# A nanobody against a helical surface of a PH domain-containing protein

The surface this nanobody covers is largely helical, with polar side chains lying beside a patch of aromatic ones. It belongs to a PH domain-containing protein from Eubacteriales.

Target sequence: MTKRERDNWIVNIENTAAVIESQLGAAVVEAVFRRYGAHGTGDLRSSDLPDIFSELYAIEADLN

Starting nanobody: QVQLVESGGGLVQAGGSLRLSCAASGFTSSIYVTHWYRQAPGKEREWVAAIGNRSSSTHYADSVKGRFTISRDNAKNTVYLQMNSLKPEDTAVYYCNVDEVLGPPEFEEYWGQGTQVTVSA

Computed backbone of the complex, before any changes:
């Protein structure tokens, strides 16, 4: 995965995480990241990025 | 359809500054990423910077970090690229690009027409 591709996934994850954090609190986002062995976007494995994004997207969809 | 219009390009002496604008309209999704790319003659298109529409974080290519700043004004649906300490090697056509999330894994990509930046020695 190129740096550009990785950074694009990271921005999409951050966009979704920001809304979840504002509505449900930081602990919800932290718990999702922890299941992928991460503390934030910087230590996510590139192979996990599509999966964690899809999970966060589904959580945000449920907020409506 | 998403429409992107860049502006702010021009001719500037080395060490100078320019601010590029990317005005956007027609989004159908609440999640999208705006990028700046550039392409110099005879070179491949190079990613420069990215900003999401919902988070405050920004991302930069190493070649521009510390000199360029990406920002957004959501009221105007406009993303900016502030370019400081410009060098002749920054000479390129600068493109605005949007990656719109339709629903994972579905994304749609849009490009502006480009704006020329020329930095003279």
């Amino acid at each position: 995965m190129t740096k550009r591709e990785r950074d694009n996934w990271i921005v999409n994850i951050e966009n979704t995480a920001a809304v979840i954090e504002s509505q449900l609190g930081a602990a919800v986002v932290e718990a999702v990241f922890r299941r992928y062995g991460a503390h934030g976007t910087g230590d996510l494995r590139s192979s996990d990025l599509p999966d964690i994004f899809s999970e966060l997207y589904a959580i945000e969809a449920d907020l409506n | 359809q998403v429409q992107l219009v860049e502006s702010g390009g021009g001719l500037v002496q080395a060490g100078g500054s320019l601010r590029l604008s990317c005005a956007a309209s027609g989004f159908t999704s609440s999640i999208y990423v705006t990028h700046w790319y550039r392409q110099a003659p005879g070179k491949e298109r190079e990613w420069v910077a990215a900003i999401g529409n919902r988070s405050s974080s920004t991302h930069y290519a190493d070649s521009v970090k510390g000199r360029f700043t990406i920002s957004r004004d959501n009221a105007k649906n406009t993303v900016y690229l502030q370019m400081n300490s410009l060098k002749p090697e920054d000479t390129a056509v600068y493109y605005c690009n949007v990656d719109e999330v339709l629903g994972p894994p579905e994304f749609e990509e849009y490009w502006g027409q480009g704006t020329q930046v020329t930095v003279s020695a």

All structures and binding outcomes here are computed, and none has been measured. Numbering runs sequentially along each chain, not by an antibody scheme.

At the outset, the binder's CDR2 loop meets target E14 and N15, CDR3 covers target W9, F53 and Y57, and CDR1 reaches both areas. Each trial alters the parent sequence, meaning the best design so far.

## The polar and aromatic patches

Trial 1 examines N53→S with S55→L. Predicted binding is greatly diminished. In the parent sequence, both binder residues hydrogen-bond to target N15, but the variant cannot be placed reliably. The shorter serine may fail to reach, or leucine may crowd the loop.

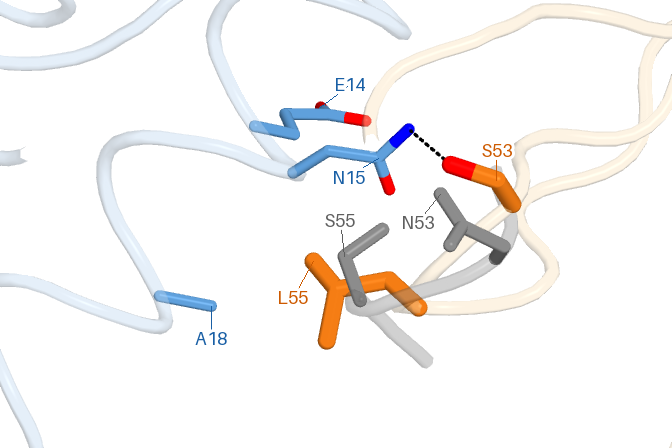
Binder swaps N53→S and S55→L, with old side chains in gray, new ones in orange, and target E14, N15 and A18 in blue. In every panel, a dashed line is a polar contact in that particular model; the description keeps to bonds found in a majority of the models.

In trial 2, V101→D and L102→F are predicted to make a much looser binder. Binder V101 rests on target F53 and Y57, while L102 only grazes Y57. No dependable pose emerges, plausibly because burying a charge against aromatic rings is costly.

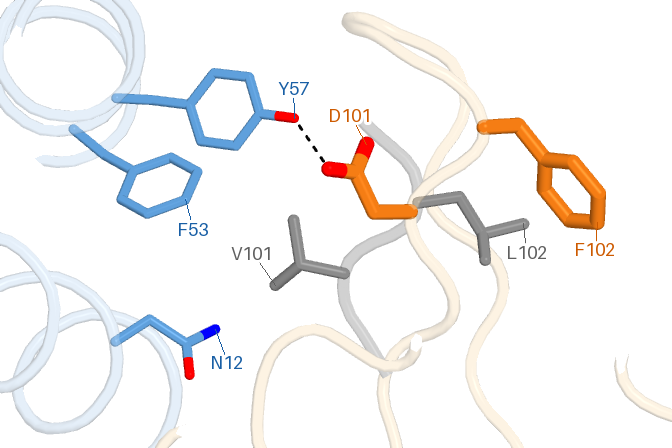
V101→D and L102→F beside target N12, F53 and Y57.

With G103→P and P104→K in place, the trial 3 binder is expected to fall far short of the parent sequence. Binder P104 normally lies against target F53 and Y57, and the variant's position is uncertain. Shifting the rigid proline may distort CDR3.

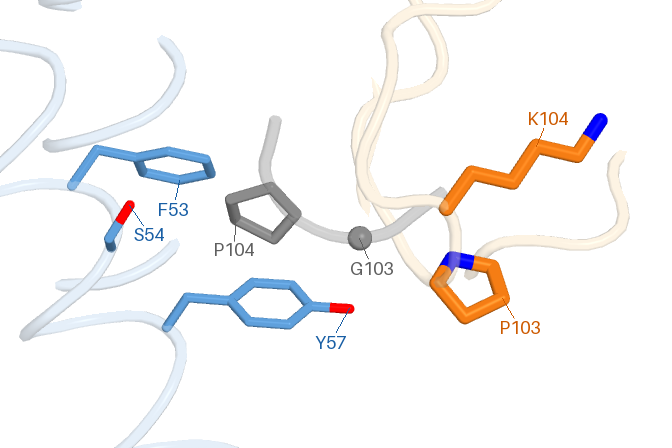
G103→P and P104→K laid onto the earlier pose, near target F53, S54 and Y57.

## CDR1 and its neighbors

Trial 4 examines S30→R with I31→L. Predicted binding is greatly enhanced. Where serine hardly reaches target E60, arginine forms a salt bridge and also touches target N64. Leucine keeps isoleucine's contact with target Y57 and adds N15, T16 and E60. These gains seem to outweigh lost contacts with target R4 and N8, and both swaps enter the parent sequence.

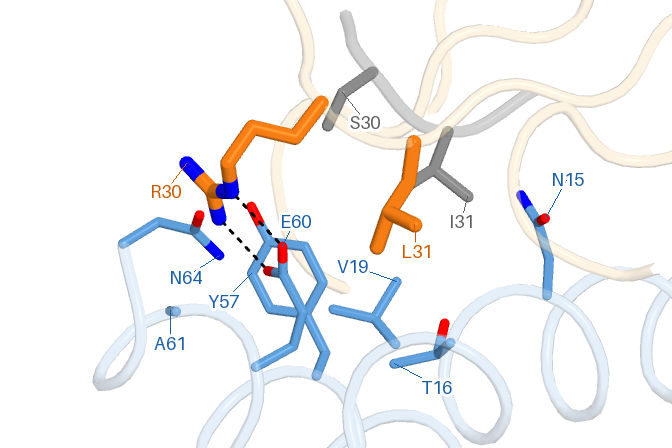
S30→R and I31→L among target N15, T16, Y57, E60 and N64.

In trial 5, L31→Y and S55→R are expected to loosen binding sharply. The complex is too uncertain to read. Tyrosine may be too large for leucine's niche, or arginine may disturb the backbone bond from binder S55 to target N15.

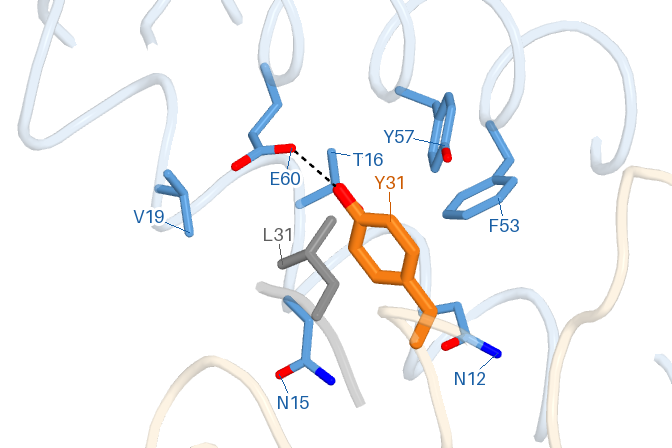
L31→Y beside target N15, T16, Y57 and E60.

With L31→H and P104→Q, the trial 6 binder is predicted to underperform badly. Histidine hydrogen-bonds to target E60 but leaves N15, and glutamine gives up proline's packing against target F53, S54 and Y57. Binder Y32 also loses its backbone bond to target N15. New polar contacts elsewhere apparently cannot compensate.

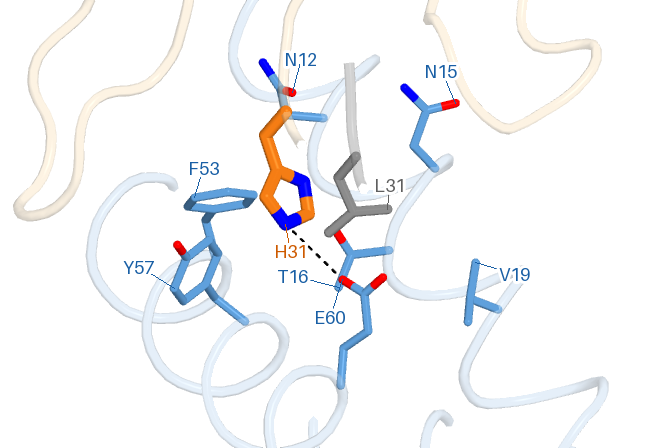
L31→H among target N15, T16, F53, Y57 and E60.

Trial 7 tests V33→Q with R54→L. Computed binding is greatly diminished. Both positions keep their partners, and glutamine even adds a hydrogen bond to target N12, although binder L31 slips away from target E60. The contacts do not explain so large a drop.

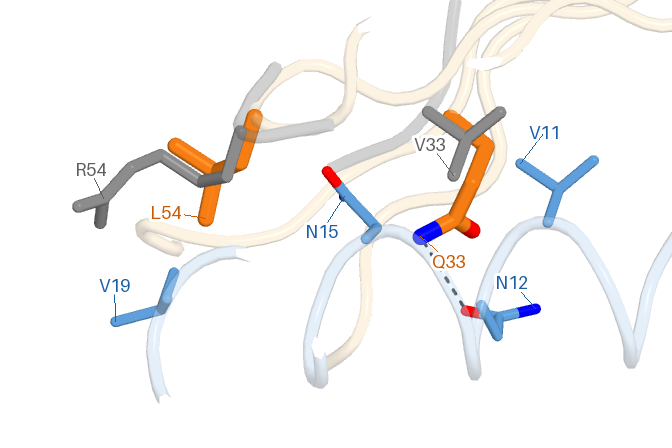
V33→Q and R54→L with target V11, N12, N15 and V19.

In trial 8, V33→Y and S57→R give a far looser binder in the prediction. Binder V33 sits against target V11 and N12, and binder S57 hydrogen-bonds to target E14. The variant finds no trustworthy placement, suggesting that at least one site lacks room for a large side chain.

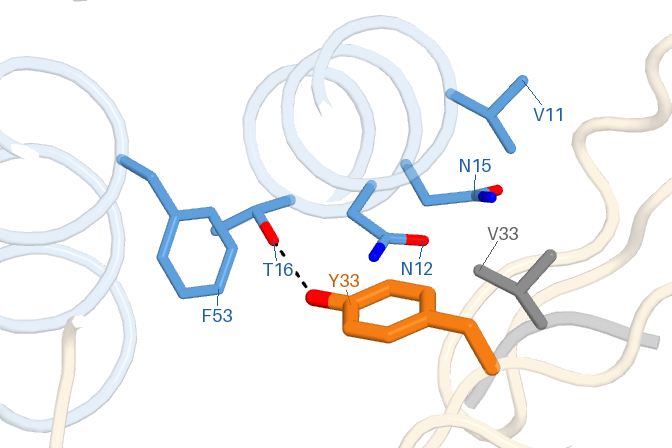
V33→Y near target V11, N12 and N15.

## CDR3 and the rim of the interface

With P105→G and E109→Q in place, the trial 9 binder is predicted to outbind the parent sequence. Neither position touches the target steadily before or after, and some packing elsewhere is lost, so the contacts offer no explanation. A freer loop, or less negative charge near an acidic target, might help. Both swaps are carried forward.

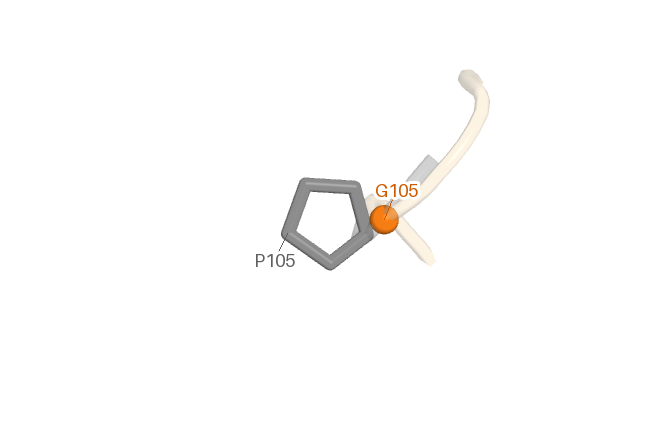
P105→G, with no target residue close enough to draw.

Trial 10 examines R30→L with F107→L. Modelled binding falls steeply, and no reliable pose remains. Leucine cannot reproduce arginine's salt bridge to target E60, and it offers less surface than phenylalanine to target W9 and F53. Either loss could matter.

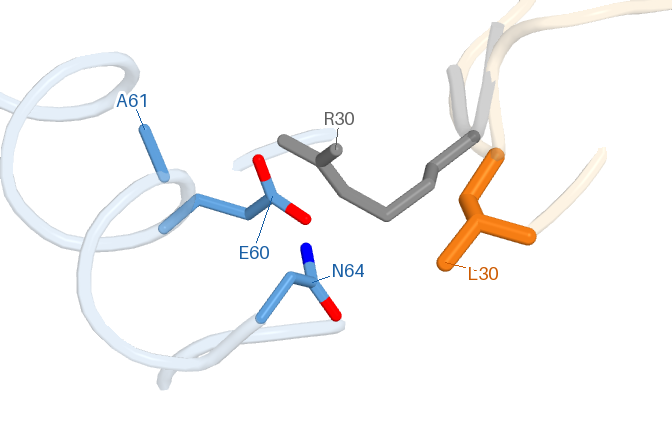
R30→L beside target E60, A61 and N64.

In trial 11, G103→F and P104→V are predicted to make the binder much looser. Valine still meets target S54 and Y57, as proline does, and phenylalanine only brushes Y57. With contacts so similar, the cause may lie in the backbone, where glycine and proline favor turns that other residues adopt less readily.

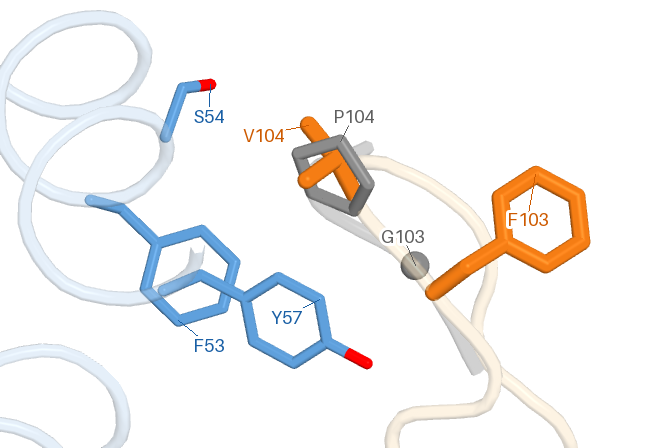
G103→F and P104→V against target F53, S54 and Y57.

## Around the target's N12 and N15

With V33→H and S55→N, the trial 12 binder is expected to trail the parent sequence by a wide margin. Its placement is unresolved. Histidine may crowd target V11 and N12, where valine fits, or asparagine may upset the binder's backbone bond to target N15.

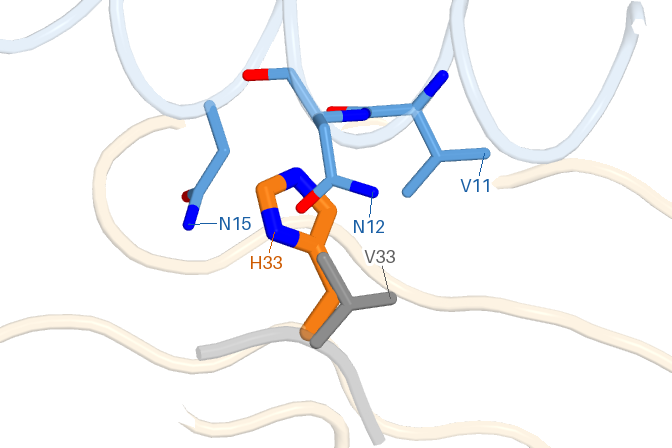
V33→H laid onto the earlier pose, near target V11, N12 and N15.

Trial 13 tests L31→Q with F107→W. Predicted binding is greatly diminished. Glutamine hydrogen-bonds to target N12 and T16 but abandons Y57 and E60, while tryptophan keeps target W9 and loses F53. Added hydrogen bonds again seem a poor exchange for packing, perhaps because polar groups must first shed water.

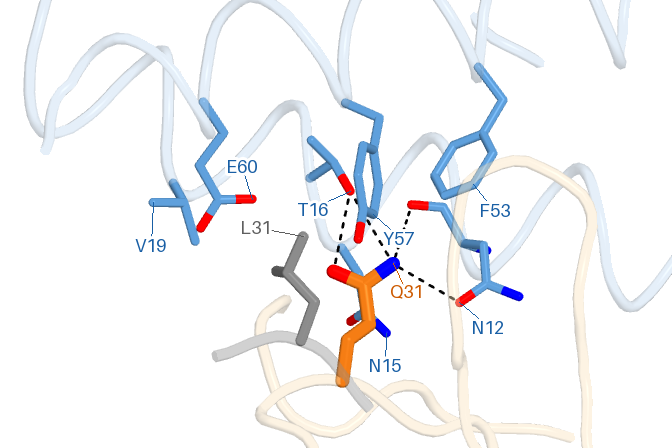
L31→Q among target N12, N15, T16, Y57 and E60.

In trial 14, L31→I and S55→V are computed to loosen binding severely, leaving no credible pose. Isoleucine touches less of the target than leucine does, yet the starting design docks with it. Valine may therefore share the blame by straining the backbone bond to target N15.

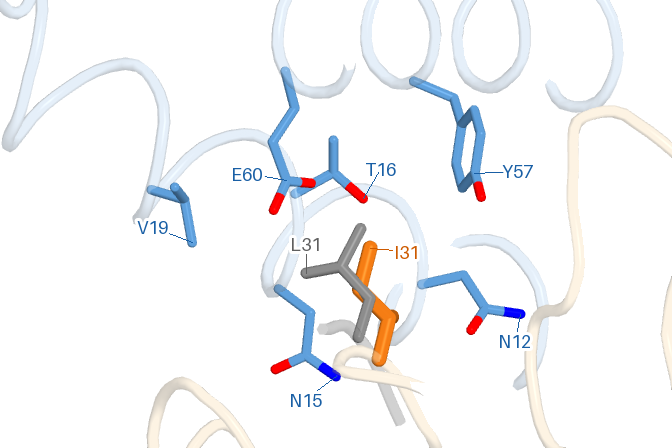
L31→I beside target N15, T16, Y57 and E60.

With L31→V and E108→D, the trial 15 binder is predicted to fare far worse than the parent sequence. Of leucine's target partners, valine keeps only N15, although binder L102 gains a backbone bond to target Y57. Binder position 108 makes no lasting contact either way, so the shortened side chain at 31 is the likelier cause.

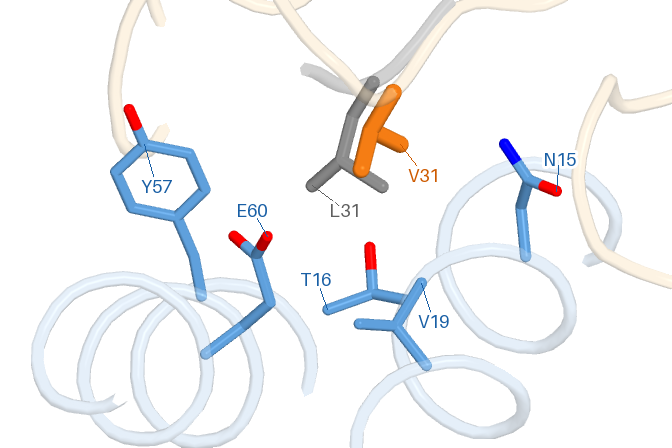
L31→V near target N15, T16, Y57 and E60.

## CDR2 and CDR3 along the helix

Trial 16 examines N53→G with F107→N. Expected binding drops sharply, and the complex cannot be modelled with confidence. Glycine has no side chain to offer target N15, and asparagine has no ring to lay against target W9 and F53, so both patches may suffer.

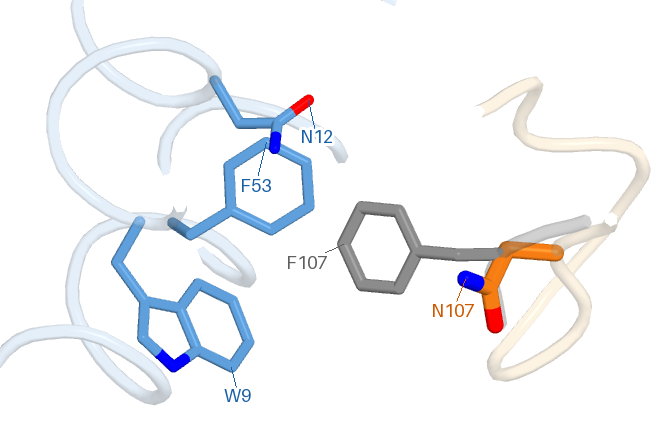
F107→N laid onto the earlier pose, near target W9, N12 and F53.

In trial 17, D99→E and L102→H are predicted to make a tighter binder. In the parent sequence, aspartate scarcely reaches target N8 and N12, whereas glutamate, one methylene longer, hydrogen-bonds to both. Histidine, like leucine, only skims target Y57. The added reach probably explains the gain, though the swaps are not tested apart. Both are kept.

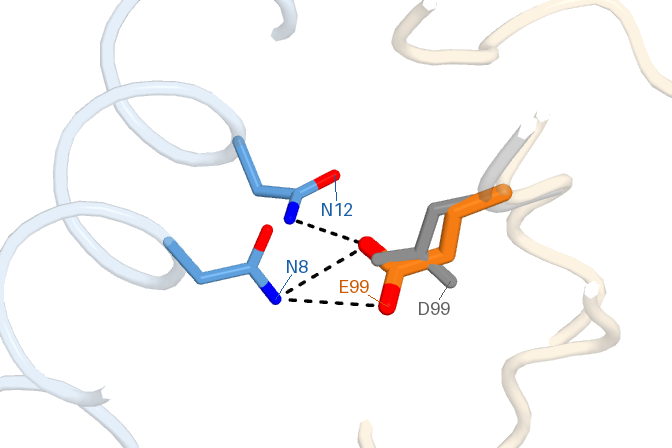
D99→E with target N8 and N12.

With R54→F and G103→I, the trial 18 binder is expected to underperform greatly. Phenylalanine retains arginine's contacts with target N15 and V19 and adds A18 and S22, while isoleucine hardly meets the target. These contacts do not account for the decline. Losing a positive charge or a flexible glycine might.

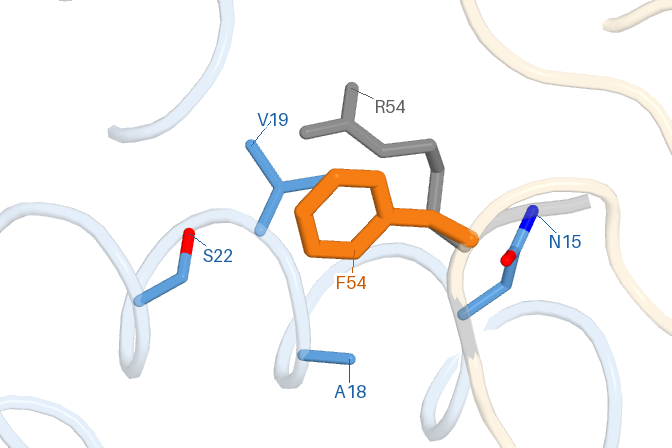
R54→F beside target N15, A18, V19 and S22.

## The whole interface

The best design comes from trial 17 and carries S30→R, I31→L, D99→E, L102→H, P105→G and E109→Q. Its interface is modelled with confidence, and it is predicted to bind far better than the starting nanobody.

Final sequence: QVQLVESGGGLVQAGGSLRLSCAASGFTSRLYVTHWYRQAPGKEREWVAAIGNRSSSTHYADSVKGRFTISRDNAKNTVYLQMNSLKPEDTAVYYCNVEEVHGPGEFEQYWGQGTQVTVSA

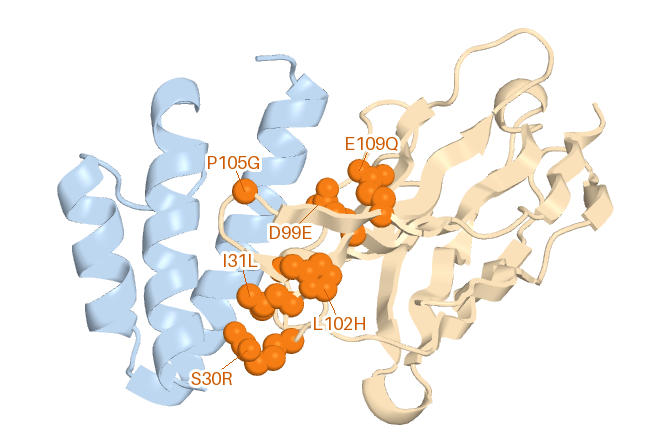
The final complex, with the target in pale blue, the binder in pale orange, and side chains that differ from the start as orange spheres.

Because the swaps come in pairs, preferences at single positions are inferences. On the target's polar patch, the predictions favor well-placed hydrogen bonds. Target N15 engages the backbone of binder Y32, N53, R54 and S55, as well as the N53 side chain. Target E14 pairs with binder S57 and H59, and target N8 and N12 suit a glutamate at binder position 99.

Over the aromatic patch, the predictions favor nonpolar side chains that fit closely: binder V101, P104 and F107, with L31 bridging to the polar patch. At the rim, they favor arginine at binder position 30, opposite target E60.

The changes they disfavor include larger side chains at binder V33 and S55, polar replacements for the residues covering the aromatic patch, departures from leucine at 31, and disruption of the binder's G103–P104 pair or R54, even when new contacts appear.